Side-chain recognition between a minibinder and HI_0804

The target, uncharacterized protein HI_0804 of Haemophilus influenzae (possibly one domain of it): MFTLPYYLPQNLNKCIISESKTLEKNSLIYAQGEKPKEFYFLKQGLVGLYHSLENGKETLTRLYHANEYFGFRTIFSETSYHCSAKVLMEADIVRIFPGNHANFIANNPDFSCYLMKQLSNELLMQNTE

The starting minibinder, 63 residues long: GDEELDDLISMLEESDSDSERRFGRYFRRLFDYLRRKRRGEAPPEEANEVYASPEEVAPVLLL

Structure prediction before any mutation:
Amino acid sequence: MFTLPYYLPQNLNKCIISESKTLEKNSLIYAQGEKPKEFYFLKQGLVGLYHSLENGKETLTRLYHANEYFGFRTIFSETSYHCSAKVLMEADIVRIFPGNHANFIANNPDFSCYLMKQLSNELLMQNTE
Amino acid sequence: GDEELDDLISMLEESDSDSERRFGRYFRRLFDYLRRKRRGEAPPEEANEVYASPEEVAPVLLL
């Protein structure tokens, strides 16, 4: 068995993990401006992040594929989601409730670094224009 | 591993980009804290050790 169990939701500490739930295309997972209570693991399907402008137009900013985490940026700094997350292809999603964010981060050091690596890569891609 | 992460953090800290340097400094602070935590040497978590300031992560949060 050569999978990486350290990055599966069941291996995370100090959190509550839901059973997976199937969401249909066009389902809204969370809305821009909401206070985060959880973050997510995508088991299957496709999820898009959209930023809403003041004029009501939405811009697709990120895609997430199977075996990626999303909705976690606010664990490290902010209380509100900066984007809305929508299902683009029928998705199986696991919800993860970290509780106290500092405690969760400290008790999942390898996972926290994994998430920070993801954010670093996103920042680097954004800046290459 | 830790070497790969250290290289990535150093690249950010040395970048010509202000946003990358600010994020890199936060990542360095968190990485150092988490390494001590793995060794059982870390103090109780504190907001400054674990959380970024808004300026440190502003560009990333827009994504």

The site was largely helical. Binder helix 1 lay against target Cys113, Lys117, Ser120 and Leu124; helix 2 covered a mostly nonpolar surface including Phe76, Ile105, Met116 and Leu119; and helix 3 reached Arg73, Ser77 and Ala102. All structures were computed, and effects on binding were estimated from them rather than measured. Each design was made from, and compared with, the best so far, called the incumbent.

1. The first design combined L30W, V50Y and A52N. Binder Leu30 had rested on target Phe76 and Met116, Val50 had touched Ala102 and Ile105, and the Ala52 backbone had hydrogen-bonded to Phe76 and Ser77. The design scored level with the start, which remained the incumbent. Trp30 met target Ile105 and Met116, while Tyr50 and Asn52 found no lasting partner. New hydrogen bonds elsewhere, to target Glu129, may have offset the losses.

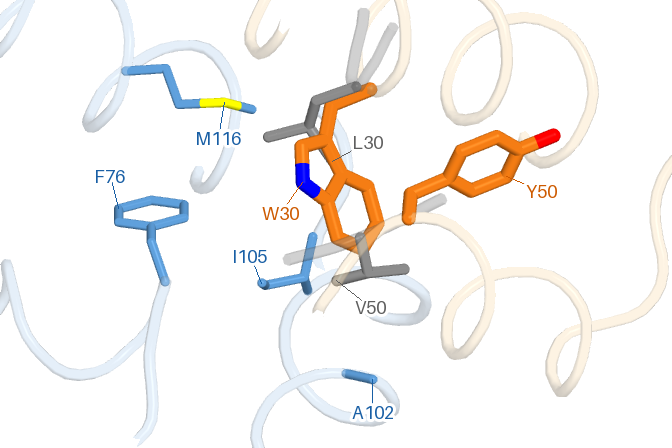
L30W and V50Y, with old side chains in gray, new ones in orange, and target Phe76, Ala102, Ile105 and Met116 in blue. Throughout, dashed lines are the polar contacts of just the one model drawn; the text follows the consensus of the predictions, so the two can differ.

2. S17H, Y26I and P59Q came together. Binder Ser17 had hydrogen-bonded to target Asn127, Tyr26 had lain against Phe76 and Met116, and Pro59 had grazed Leu123 and Gln126. The combination was computed to be unfavorable. His17 touched Asn127 without the hydrogen bond, Ile26 scarcely reached Phe76, and Gln59 made no persistent contact. All three positions gave something up, so any could have contributed.

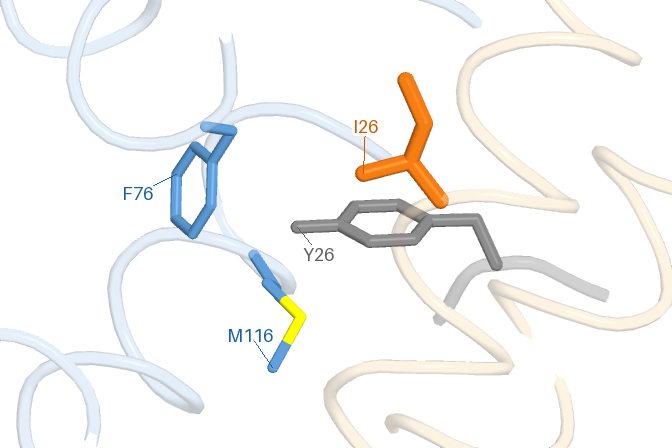
Y26I beside target Phe76 and Met116.

3. This design carried F23S, E45V and L61N. Binder Phe23 had spanned target Met116, Leu119, Ser120 and Leu123, Leu61 had touched Arg73 and His82, and Glu45 had no regular partner. It was predicted to bind more weakly. The binder shifted, leaving Ser23 just brushing Leu123 and Asn61 against target Thr61. Removing an aromatic ring from a largely nonpolar patch was a plausible cause, though it was not tested alone.

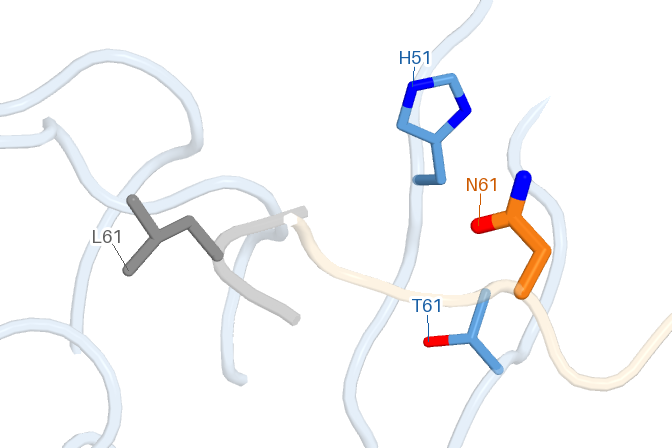
L61N near target His51 and Thr61, with the old binder superimposed on the new pose.

4. Y51M, P54G and L61F all fell in helix 3. Binder Tyr51 had contacted target Phe76, His101 and Ala102, hydrogen-bonding to the Ala102 backbone; Pro54 had grazed Ser77, and Leu61 had touched Arg73 and His82. The design scored above the incumbent and replaced it. Met51 settled against target Phe76, Ala102 and Ile105, while Gly54 and Phe61 made only glancing contacts. Binder Tyr26 and Lys37 gained hydrogen bonds to the target backbone. Flexible methionine may have suited this nonpolar patch, but the gain belonged to the set.

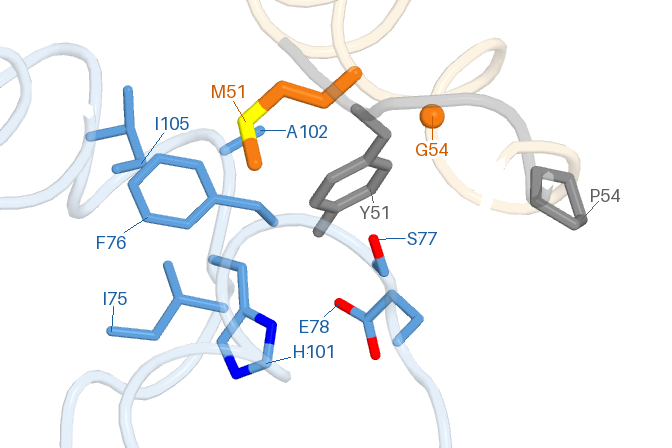
Y51M and P54G among target Phe76, Ser77, His101, Ala102 and Ile105.

5. F27I altered helix 2, where binder Phe27 had lain against target Phe76, Met116 and Leu119. The result was expected to be a far weaker binder. Of those partners, Ile27 kept only Met116. Since both side chains are hydrophobic, shape and reach probably mattered: the shorter, β-branched isoleucine apparently could not bridge the surface that the ring had covered.

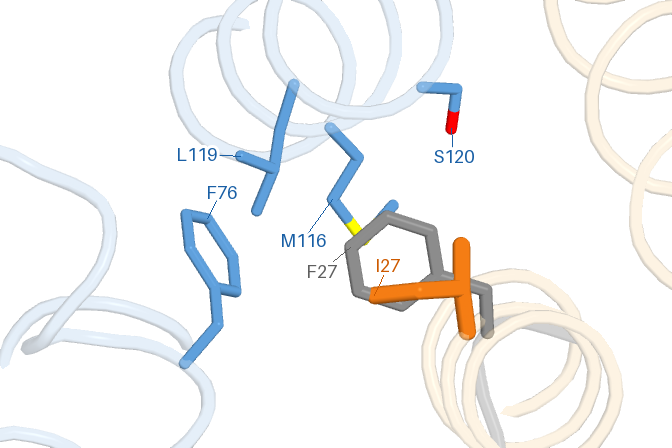
F27I with target Phe76, Met116, Leu119 and Ser120.

6. L8Y, M51W and F61T were made together. Binder Leu8 had contacted target Lys117, Ser120, Asn121 and Leu124; Met51 had touched Phe76, Ala102 and Ile105; and Phe61 had brushed Arg73 and Gln126. This design scored below the incumbent. Tyr8 kept the same partners, and Thr61 hydrogen-bonded to target Gln126. Trp51 hydrogen-bonded to the target Ile75 backbone and lay against Ser77, Glu78, His101 and Ala102. The new polar interactions may not have repaid its departure from Phe76 and Ile105.

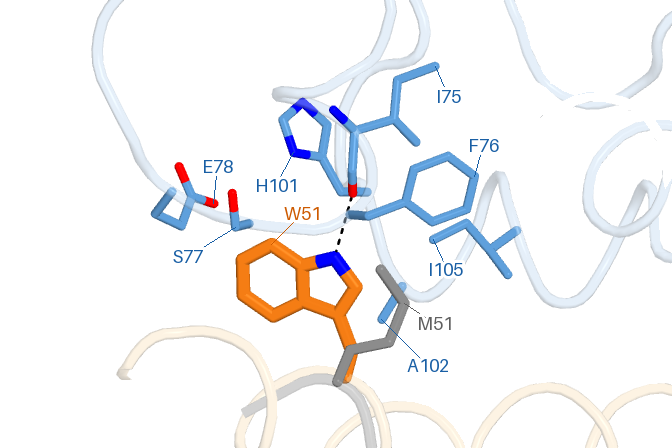
M51W among target Ile75, Phe76, Ser77, Glu78, His101, Ala102 and Ile105.

7. K37L replaced a helix 2 lysine that had touched target Ala106 and hydrogen-bonded to its backbone. The design was predicted to bind more tightly and became the incumbent. Leu37 stayed against Ala106 without the hydrogen bond. Leucine probably matched the alanine methyl group while avoiding the cost of partly stripping water from a charged amine.

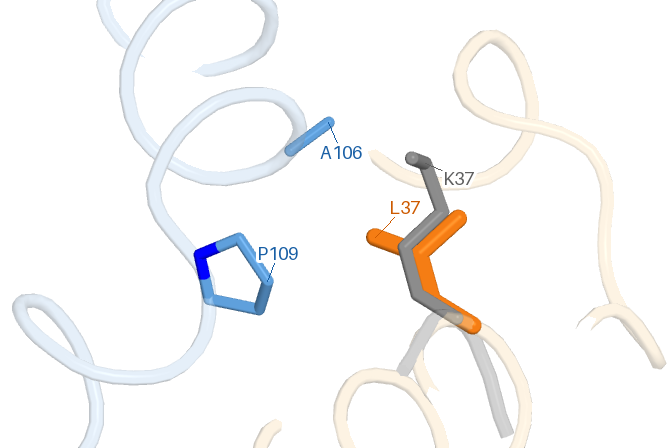
K37L beside target Ala106 and Pro109.

8. G54P restored the starting proline in helix 3, where binder Gly54 had lightly touched target Phe76 and Ser77. The substitution was computed to be neutral, and the incumbent stood. Pro54 only grazed Ser77. Such indifference suggested a peripheral position, and that glycine had contributed little in design 4.

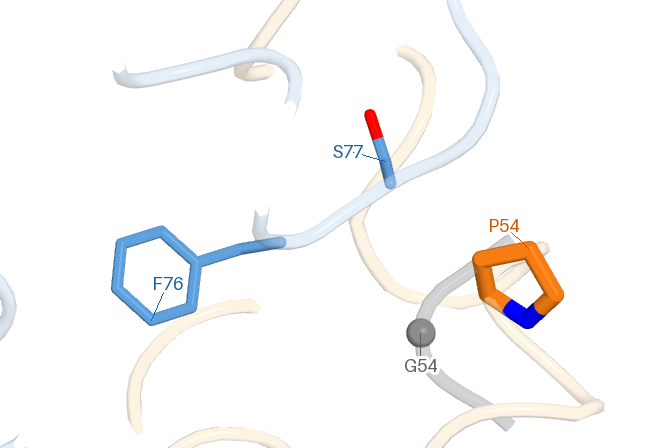
G54P near target Phe76 and Ser77.

9. G54P recurred alongside E4F and S17D. Binder Glu4 had formed a salt bridge with target Lys117, Ser17 by now had no stable partner, and Gly54 had skimmed Phe76 and Ser77. Weaker binding was predicted. Phe4 lay against target Phe2 instead, and neither Asp17 nor Pro54 held a contact. With G54P neutral alone, the lost salt bridge was a reasonable explanation, although an effect of Asp17 could not be excluded.

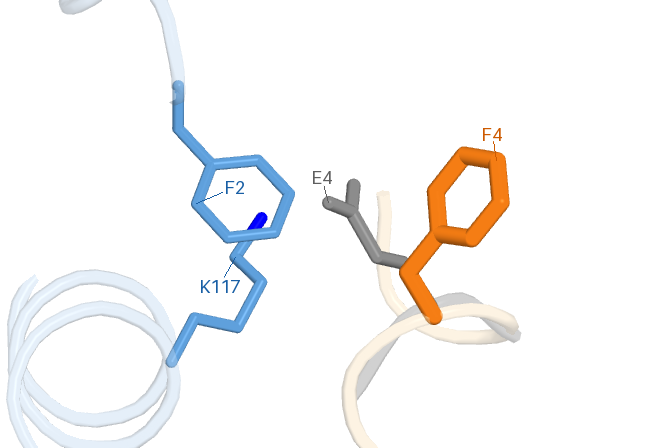
E4F with target Phe2 and Lys117.

10. The next substitutions were E20L, E55S and L62A. Binder Glu20 had touched target Asn127, Glu55 had lain against Glu78, and Leu62 had no consistent contact. The design scored slightly above the incumbent and succeeded it. Leu20 kept Asn127 and added target Leu123, while Ser55 brushed Ser77 and Ala62 brushed Gln126. Added nonpolar contact or the removal of a glutamate beside a like charge could each have supplied the small gain.

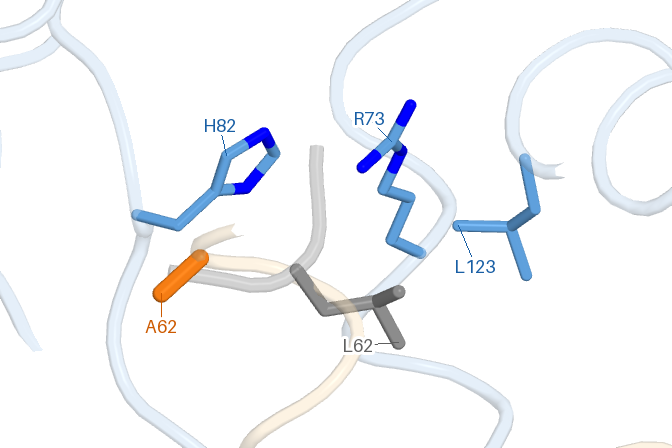
L62A with target Arg73, His82 and Leu123.

11. L34V, V50P and S55E followed. Binder Leu34 had sat against target Ile105, Pro109 and Cys113, Val50 no longer had a regular partner, and Ser55 had grazed Ser77. The set was computed to be strongly unfavorable. The binder moved on the target; Val34 lost Ile105, Pro50 touched Ala102, and Glu55 held no contact. The shortened side chain at 34, a proline within helix 3 and the restored charge were all possible causes.

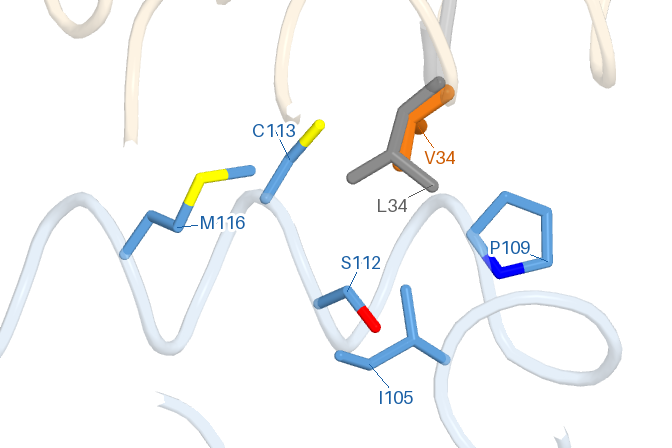
L34V among target Ile105, Pro109, Ser112, Cys113 and Met116.

12. This design joined E4W, L8T and L34F. Binder Glu4 had touched target Lys117; Leu8 had covered Lys117, Ser120 and Asn121; and Leu34 had met Ile105, Pro109 and Cys113. It was expected to be a weaker binder. Trp4 contacted Lys117 and Asn121, Thr8 retained only Ser120, and Phe34 added target Ser112 and Met116. Reduced packing at 8, the missing charge at 4 or crowding at 34 may have outweighed the added contacts.

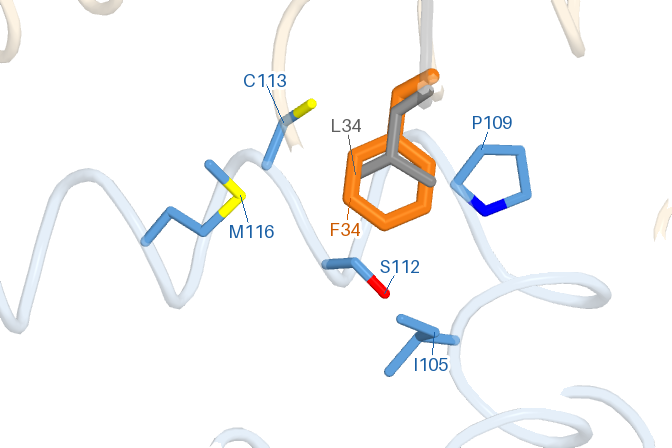
L34F among target Ile105, Pro109, Ser112, Cys113 and Met116.

13. Y26L replaced a helix 2 tyrosine that had hydrogen-bonded to the backbone of target Phe76. Predicted binding was essentially unchanged, and the incumbent was kept. Leu26 rested against Phe76, so nonpolar contact apparently could stand in for the hydrogen bond. Isoleucine, in design 2, had hardly reached that residue.

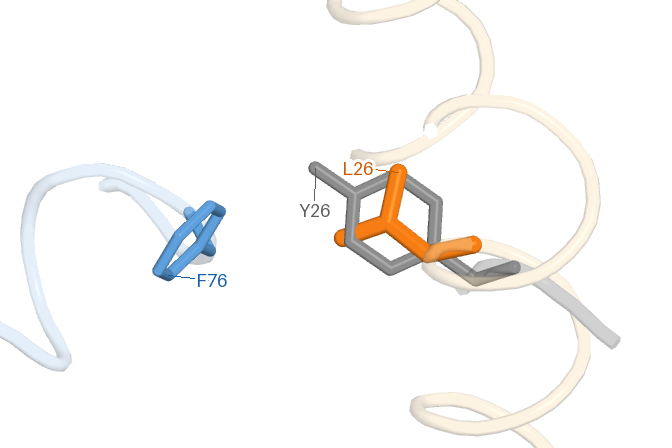
Y26L beside target Phe76.

14. L12F, A47R and L63S were combined. Binder Leu12 had contacted target Ser120 and Leu124, Ala47 had touched Ala102, and the Leu63 backbone had hydrogen-bonded to Gln126. The design scored far below the incumbent. Phe12 added target Leu123, Arg47 added Ala106 and a hydrogen bond to Asn103, and Ser63 kept only faint contacts. Binder Glu4, Leu20 and Ala58 lost partners, perhaps because the bulkier residues disturbed the fit, but the contacts did not explain so large a drop.

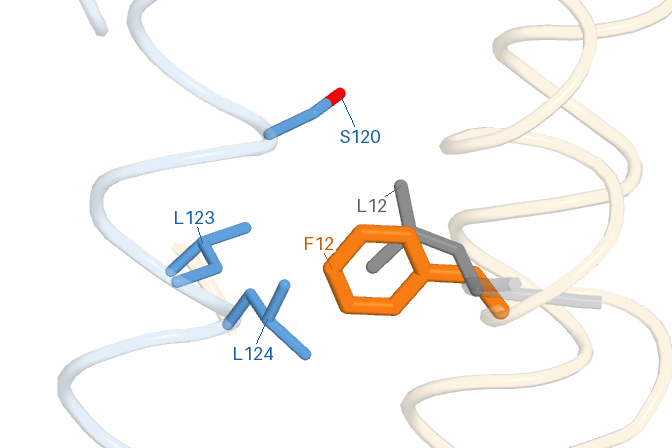
L12F with target Ser120, Leu123 and Leu124.

The best overall was design 10, which carried E20L, K37L, Y51M, P54G, E55S, L61F and L62A. It scored far above the start, and its interface was predicted with confidence.

Its sequence: GDEELDDLISMLEESDSDSLRRFGRYFRRLFDYLRRLRRGEAPPEEANEVMASGSEVAPVFAL

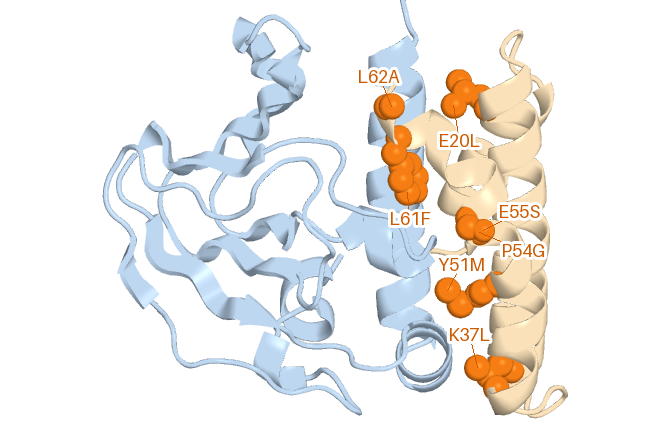
The whole final complex, with the target in pale blue, the binder in pale orange and side chains that differ from the start as orange spheres.

The predictions favored a hydrophobic binder face centered on helix 2. The clearest preferences were for an aromatic ring at binder position 27, spanning target Phe76, Met116 and Leu119, and for leucine over lysine at 37, beside target Ala106. Evidence from combined substitutions also supported binder Phe23, Leu8, Leu12, Leu20, Leu34 and Met51. Charged residues flanked this face, with binder Glu4 beside target Lys117 and binder Arg38 paired with target Asp110. Binder position 26 accepted tyrosine or leucine, and 54 glycine or proline.

The models disfavored isoleucine at binder position 27 and, less certainly, smaller side chains at 8, 23 and 34, proline at 50, and bulky replacements at 4, 12, 34, 47 and 51. Nonpolar side chains of fitting size and shape appeared to count for more than additional hydrogen bonds or sheer bulk.